Changing a minibinder against a bacterial thioesterase

The target is the Tol-pal system-associated acyl-CoA thioesterase of a Gammaproteobacteria bacterium.

Target sequence: MTEFIFPVRVYYEDTDVAGIVYHANYLRFFERGRTEWLRELGVDQTVLIDQGLAFAVTKINIDYIKPARFNDLLEVVTVIDSSKRASLIFKQVIRDKNRQDHIYSKAEVKAACIDMKTLKPKALPKQLLKEIICER

Starting binder sequence: GRLDADRLIDGLFDRFYDRFFDLQDRNGGRLSRRDARDLERDMDRAIDDLLREARREGNRFAEYMLRRFRASLHEFVRLFVN

A model of the two together, with the target as the first chain:
Amino acid sequence: MTEFIFPVRVYYEDTDVAGIVYHANYLRFFERGRTEWLRELGVDQTVLIDQGLAFAVTKINIDYIKPARFNDLLEVVTVIDSSKRASLIFKQVIRDKNRQDHIYSKAEVKAACIDMKTLKPKALPKQLLKEIICER
Amino acid sequence: GRLDADRLIDGLFDRFYDRFFDLQDRNGGRLSRRDARDLERDMDRAIDDLLREARREGNRFAEYMLRRFRASLHEFVRLFVN
């Protein structure tokens, strides 16, 4: 499966007083990577909302490996690890843009496609699965 | 041309979709080697029929899209083989 790469610059708002990225903000960086991946496929969240659907994260496993600091230029790398009828599992890495073996954090994220009215699982849109299969 | 590559791909995807997920559901989120081969063979036959028609009509774009879809579909199915 093709890697999707989204760049993130660490700003002061992302850090604590020591200039180190606050651990919760890695989740926001990962979320941006998934959002922009979806946008690249032409099936962004506004299209899903028009269909009465949303993705909800149901599980995150995250490793904090090395601290990122103010003004670091990061890459959020996103790969689909598996797909089920109503869910996707992503594997994601945050690494230094200029030292790609320098890993700050890794995550595995399960996202379920849900009906916005009932909040129950609903099958992934066929168009999204077609785009995932045909990735470019 | 007579062929619409997007319409052809949509039709092939519809044939693939339910069968793939039904097989995956029966095997705990994965596919047996036999089910994967059978699925790929059946899809390849459908794709080969459309490739012959695209060639007969000189529709090079549809030919390209069909071959690309076949390759992508095989790669996708392989992710789930035991």

All structures and binding effects described here come from computer prediction, not from experiments.

What happens when the binder takes F13H and D22Y together? In its first helix, F13 rests against the target's K126, L129, K130 and I133, and D22 forms a salt bridge with target R85. The variant is predicted to bind much worse, with no reliable placement on the target. A more polar ring and a lost charge could both contribute.

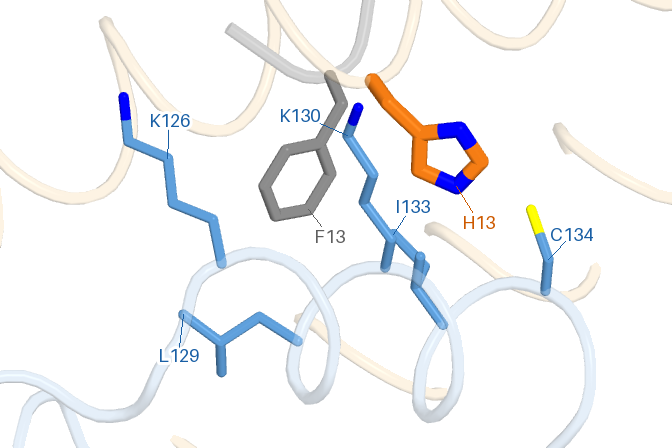
F13H is shown with the old side chain in gray, the new one in orange and target K126, L129, K130, I133 and C134 in blue. Dashes in these pictures mark polar contacts in a single prediction; the text counts only contacts that most of the models share.

How does F13L combine with F76L? Binder F13 covers the same patch, while F76, in the third helix, leans on target I133. The pair is predicted to weaken binding and leaves the docking uncertain. Leucine is still hydrophobic but may fill less space than one or both rings.

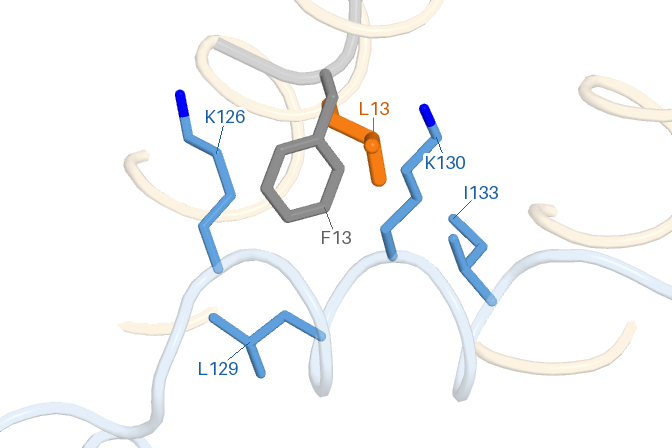
F13L is shown with target K126, L129, K130 and I133.

What does R7Q do? Binder R7 has no lasting contact with the target. Predicted binding is essentially unchanged, so the starting sequence remains the working design. Glutamine makes no lasting contact either, which probably explains the indifference.

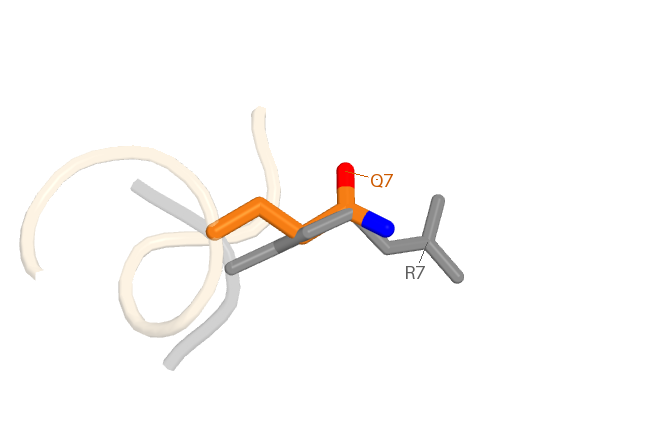
R7Q is shown, with no target residue near enough to draw.

What about Q24E with F69L? Binder Q24 hydrogen-bonds to the backbone of target S83, and F69 lies against target C134. These changes are predicted to destabilize the complex, and no dependable binding arrangement emerges. Glutamate cannot donate a hydrogen bond as glutamine can, and leucine offers less surface, so either could be responsible.

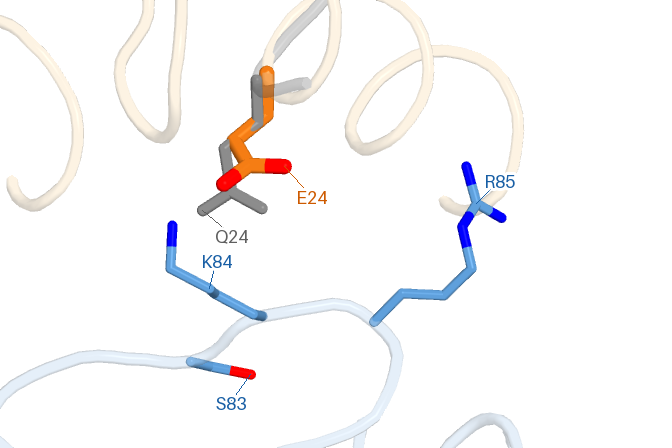
Q24E, overlaid on the earlier pose, is shown with target S83, K84 and R85.

How do Y17R and F21W fare? Binder Y17 contacts the target's K126 and L129, and F21 contacts its K84, R85 and L129. Binding is predicted to weaken sharply, with the binder's position unresolved. Arginine may be repelled by this positively charged surface, and tryptophan may be too bulky.

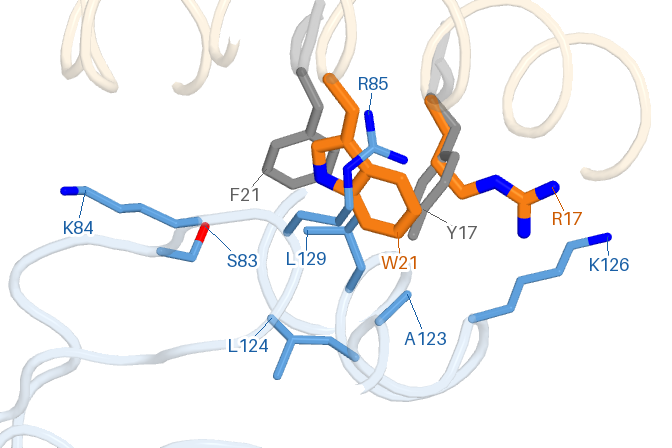
F21W and Y17R are shown with target residues including K84, R85, K126 and L129.

What follows from D10A and D18E? Binder D10 forms a salt bridge with target K130, and D18 with target R85. The variant is predicted to bind worse and cannot be placed with confidence. Alanine removes a charge, while glutamate keeps one but extends its reach, perhaps spoiling the geometry.

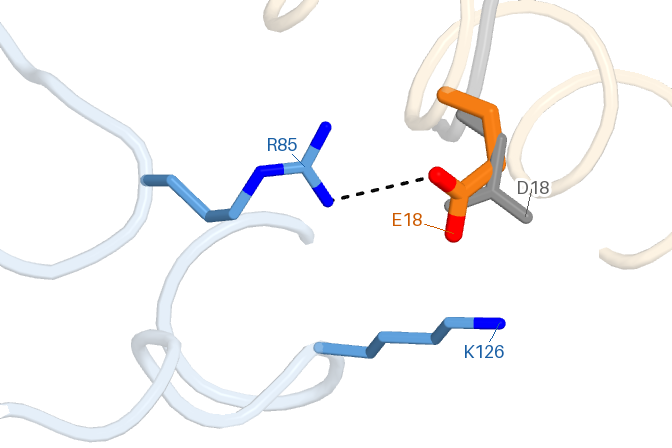
D18E is shown with target R85 and K126.

What if the only change is F76K? The binder's ring here touches target I133. The substitution is predicted to destabilize the complex severely, leaving no trustworthy pose. A charged, flexible side chain is probably a poor partner for the nonpolar isoleucine.

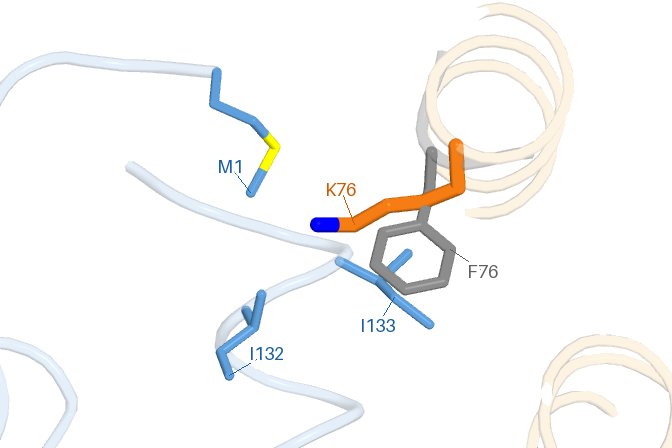
F76K, overlaid on the earlier pose, is shown with target M1, I132 and I133.

How does F76L behave alongside I9E? Binder I9 only grazes target K130, while F76 meets target I133. This variant is predicted to bind much worse, again without a clear placement. Glutamate might seem to suit a nearby lysine, but any attraction appears outweighed by the loss of nonpolar bulk at one or both positions.

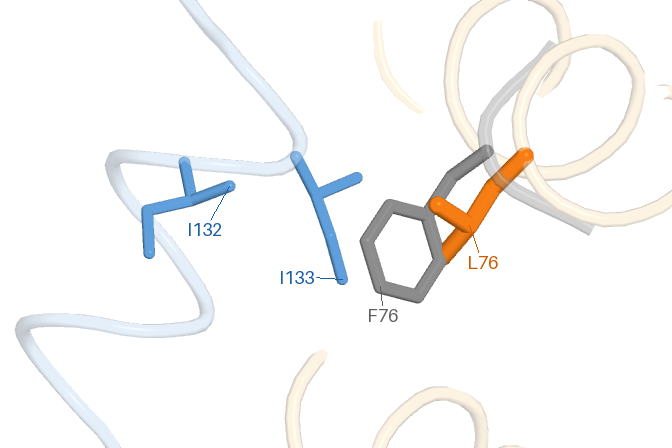
F76L, overlaid on the earlier pose, is shown with target I132 and I133.

And I9A by itself? It trims the binder side chain that brushes target K130. The change is predicted to weaken binding, and the docking is uncertain. So faint a contact hardly explains this, though I9 may help hold the binder's own helices together.

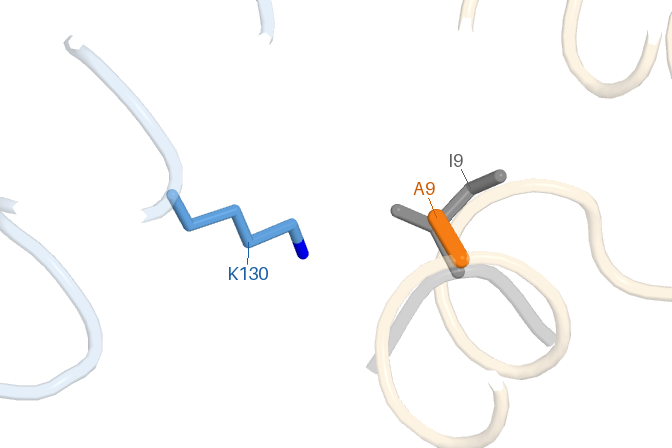
I9A is shown with target K130.

What comes of F13I with S72K? Binder F13 spans the target's K126, L129, K130 and I133, and S72 sits against its I133. Together the changes are predicted to strengthen binding greatly, and both enter the working design. I13 touches just K126 and K130, while K72 keeps the I133 contact and adds a salt bridge to target E135. Elsewhere, binder D6 pairs with target K130, binder F16 reaches target L129, and binder Y17 hydrogen-bonds to the backbone of target L124. The smaller residue may let the first helix settle closer while lysine anchors the third, but neither change is tested alone.

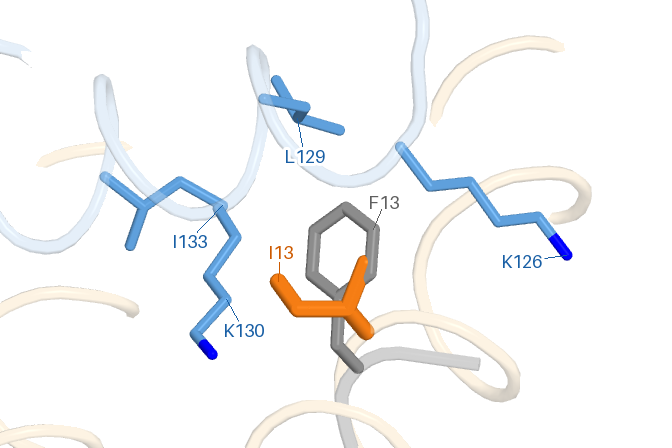
F13I is shown with target K126, L129, K130 and I133.

How does this working design respond to F16Y and F80I? Binder F16 lies on the target's L129 and I133, and F80 on its S82 and S83. The variant is predicted to bind far worse. Y16 has no persistent target contact and I80 retains only S83, although binder F76 gains target I132. A hydroxyl may be unwelcome on the hydrophobic patch, and isoleucine may cover the serines poorly.

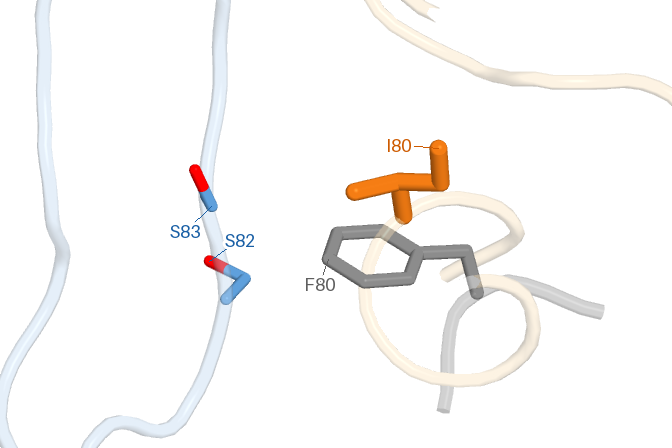
F80I is shown with target S82 and S83.

What is the effect of I13Q? Binder I13 nestles against target K126 and K130. Glutamine is predicted to destabilize the complex greatly, and no reliable pose remains. The position probably needs a nonpolar side chain to meet the hydrocarbon stems of these lysines.

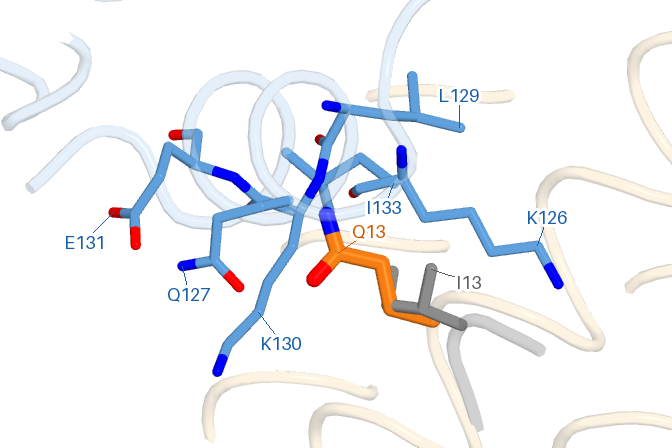
I13Q, overlaid on the earlier pose, is shown with target residues including K126, L129, K130 and I133.

What about R68Q and F69M? In the working design, R68 hydrogen-bonds to the backbone of target C134, and F69 rests on that same cysteine. The pair is predicted to weaken binding. M69 keeps its contact, but Q68 no longer engages the target. The shorter glutamine may fail to reach, though losing the ring could also matter.

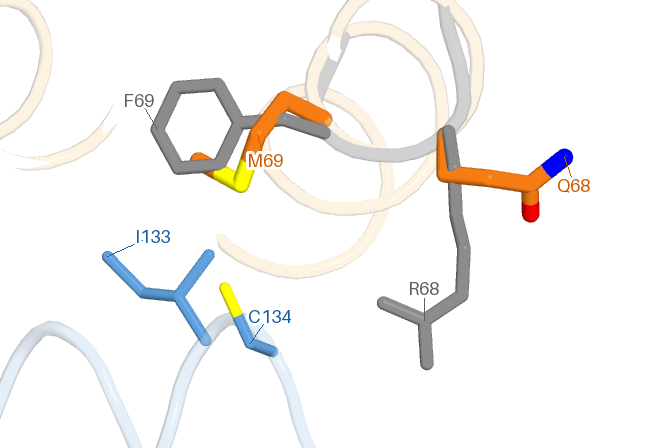
F69M and R68Q are shown with target I133 and C134.

What does F80Y do? Binder F80 lies against S82 and S83 on a target strand. The change is predicted to stabilize the complex and joins the working design. Y80 stays against S82 and hydrogen-bonds to the backbone of S83. Its hydroxyl likely suits this polar spot, while the ring preserves the packing.

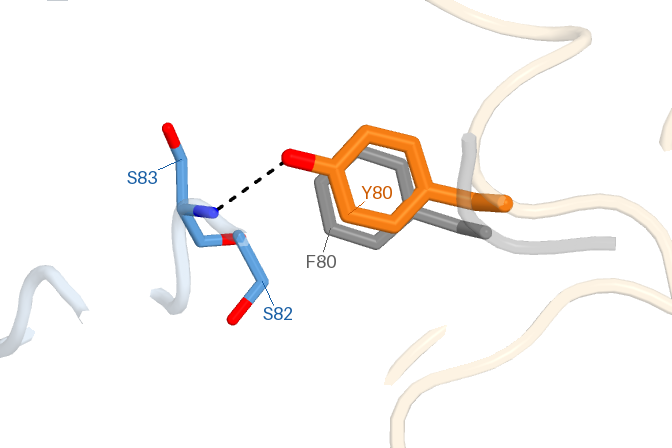
F80Y is shown with target S82 and S83.

How do F21I and D25N play out? Binder F21 touches the target's K84, R85 and L129, and D25 forms a salt bridge with its R85. Binding is predicted to weaken drastically. The binder shifts, leaving I21 against target A123 and N25 without a stable partner. Binder D18 and D22 lose their bridges to R85, and binder F16 leaves L129. New contacts from the third helix apparently cannot compensate, suggesting that the ring, the charge or both hold the first helix in place.

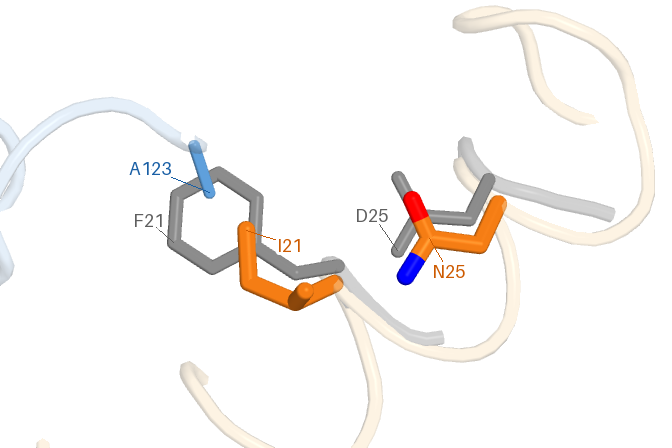
F21I and D25N are shown with target A123, with the old binder overlaid on the new pose.

What happens with Y17Q and F69Y? Binder Y17 hydrogen-bonds to the backbone of target L124 and contacts K126 and L129, while binder F69 meets target C134. The variant is predicted to bind much worse. Q17 keeps only L129, and Y69 touches both I133 and C134. Despite some gains elsewhere, binder F16 and F76 lose L129, and binder R68 loses its bond to C134. Glutamine probably cannot match tyrosine's reach and flat surface, though Y69 may share the blame.

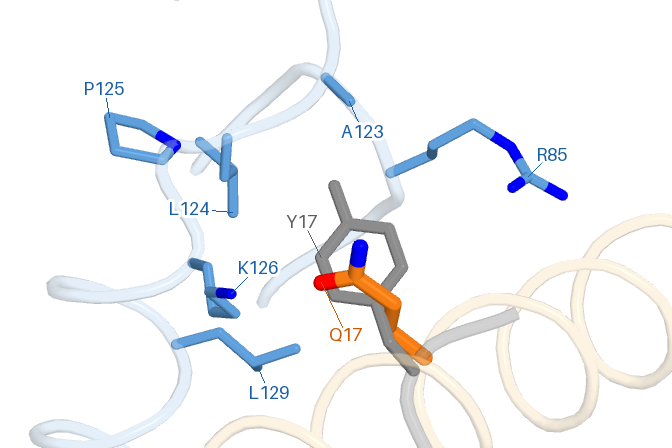
Y17Q is shown with target residues including L124, K126 and L129.

What of Y17M paired with L73M? Binder Y17 engages the target's L124, K126 and L129, and binder L73 presses on its I133. The changes are predicted to destabilize the complex substantially. M17 touches L129 and I133 but lacks the backbone bond, and M73 only skims I133. A few contacts form elsewhere, but binder I13, F16 and D18 lose target K126, L129 and R85, respectively. Hydrophobicity alone may not be enough at position 17, although the change at 73 clouds that reading.

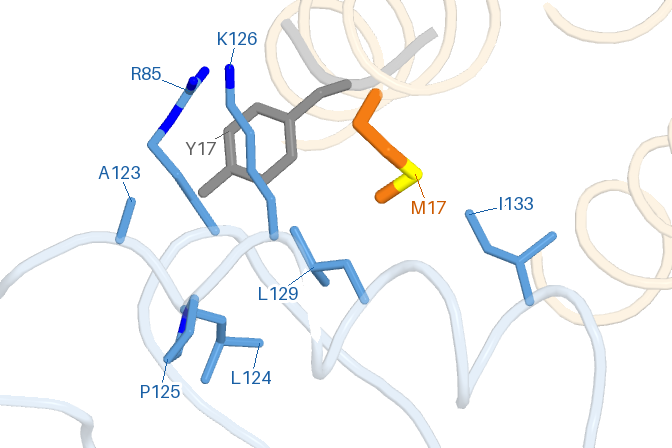
Y17M is shown with target residues including L124, K126, L129 and I133.

What does Y80L do? Binder Y80 rests on target S82 and hydrogen-bonds to the backbone of S83. The variant is predicted to bind worse. L80 retains S82 but cannot make the hydrogen bond, supporting the idea that tyrosine's hydroxyl matters here.

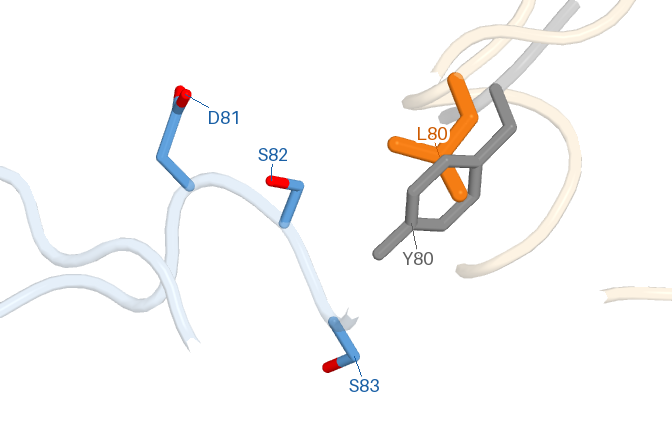
Y80L is shown with target D81, S82 and S83.

Which design comes out best? The one carrying F13I, S72K and F80Y is predicted to bind far better than the start, with a confidently modelled interface. In that model, binder K72 lies against target I133 and R136 and hydrogen-bonds to the R136 backbone, rather than bridging to E135.

Final binder sequence: GRLDADRLIDGLIDRFYDRFFDLQDRNGGRLSRRDARDLERDMDRAIDDLLREARREGNRFAEYMLRRFRAKLHEFVRLYVN

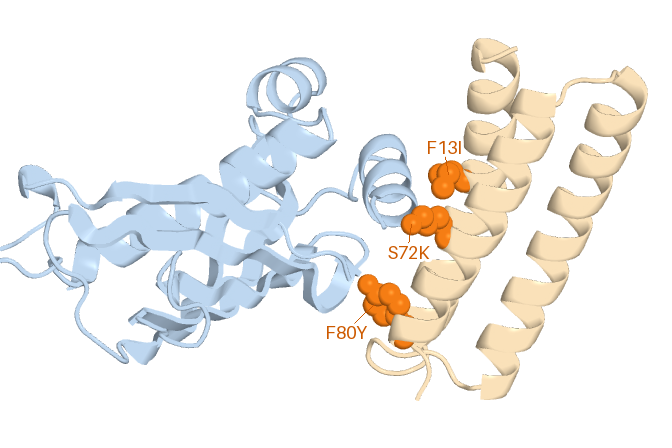
The final complex is shown with the target in pale blue, the binder in pale orange and the changed side chains as orange spheres.

What does this target want from a binder? The predictions favor nonpolar cover for the target helix bearing K126, L129, K130 and I133, supplied by binder I9, I13, F16, F21, L73 and F76. Around it, they favor acidic binder residues, with D6, D10 and D14 facing the target's lysines and D18, D22 and D25 facing its R85. Binder Y17, Q24, R68, K72 and Y80 provide hydrogen bonds to the target backbone, and F69 covers target C134. Many of these preferences rest on paired changes or modelled contacts alone.

The single changes give the clearest advice. The predictions favor tyrosine over phenylalanine or leucine at binder position 80, and argue against shrinking I9 to alanine, putting polar glutamine at 13 or placing a positive charge at 76.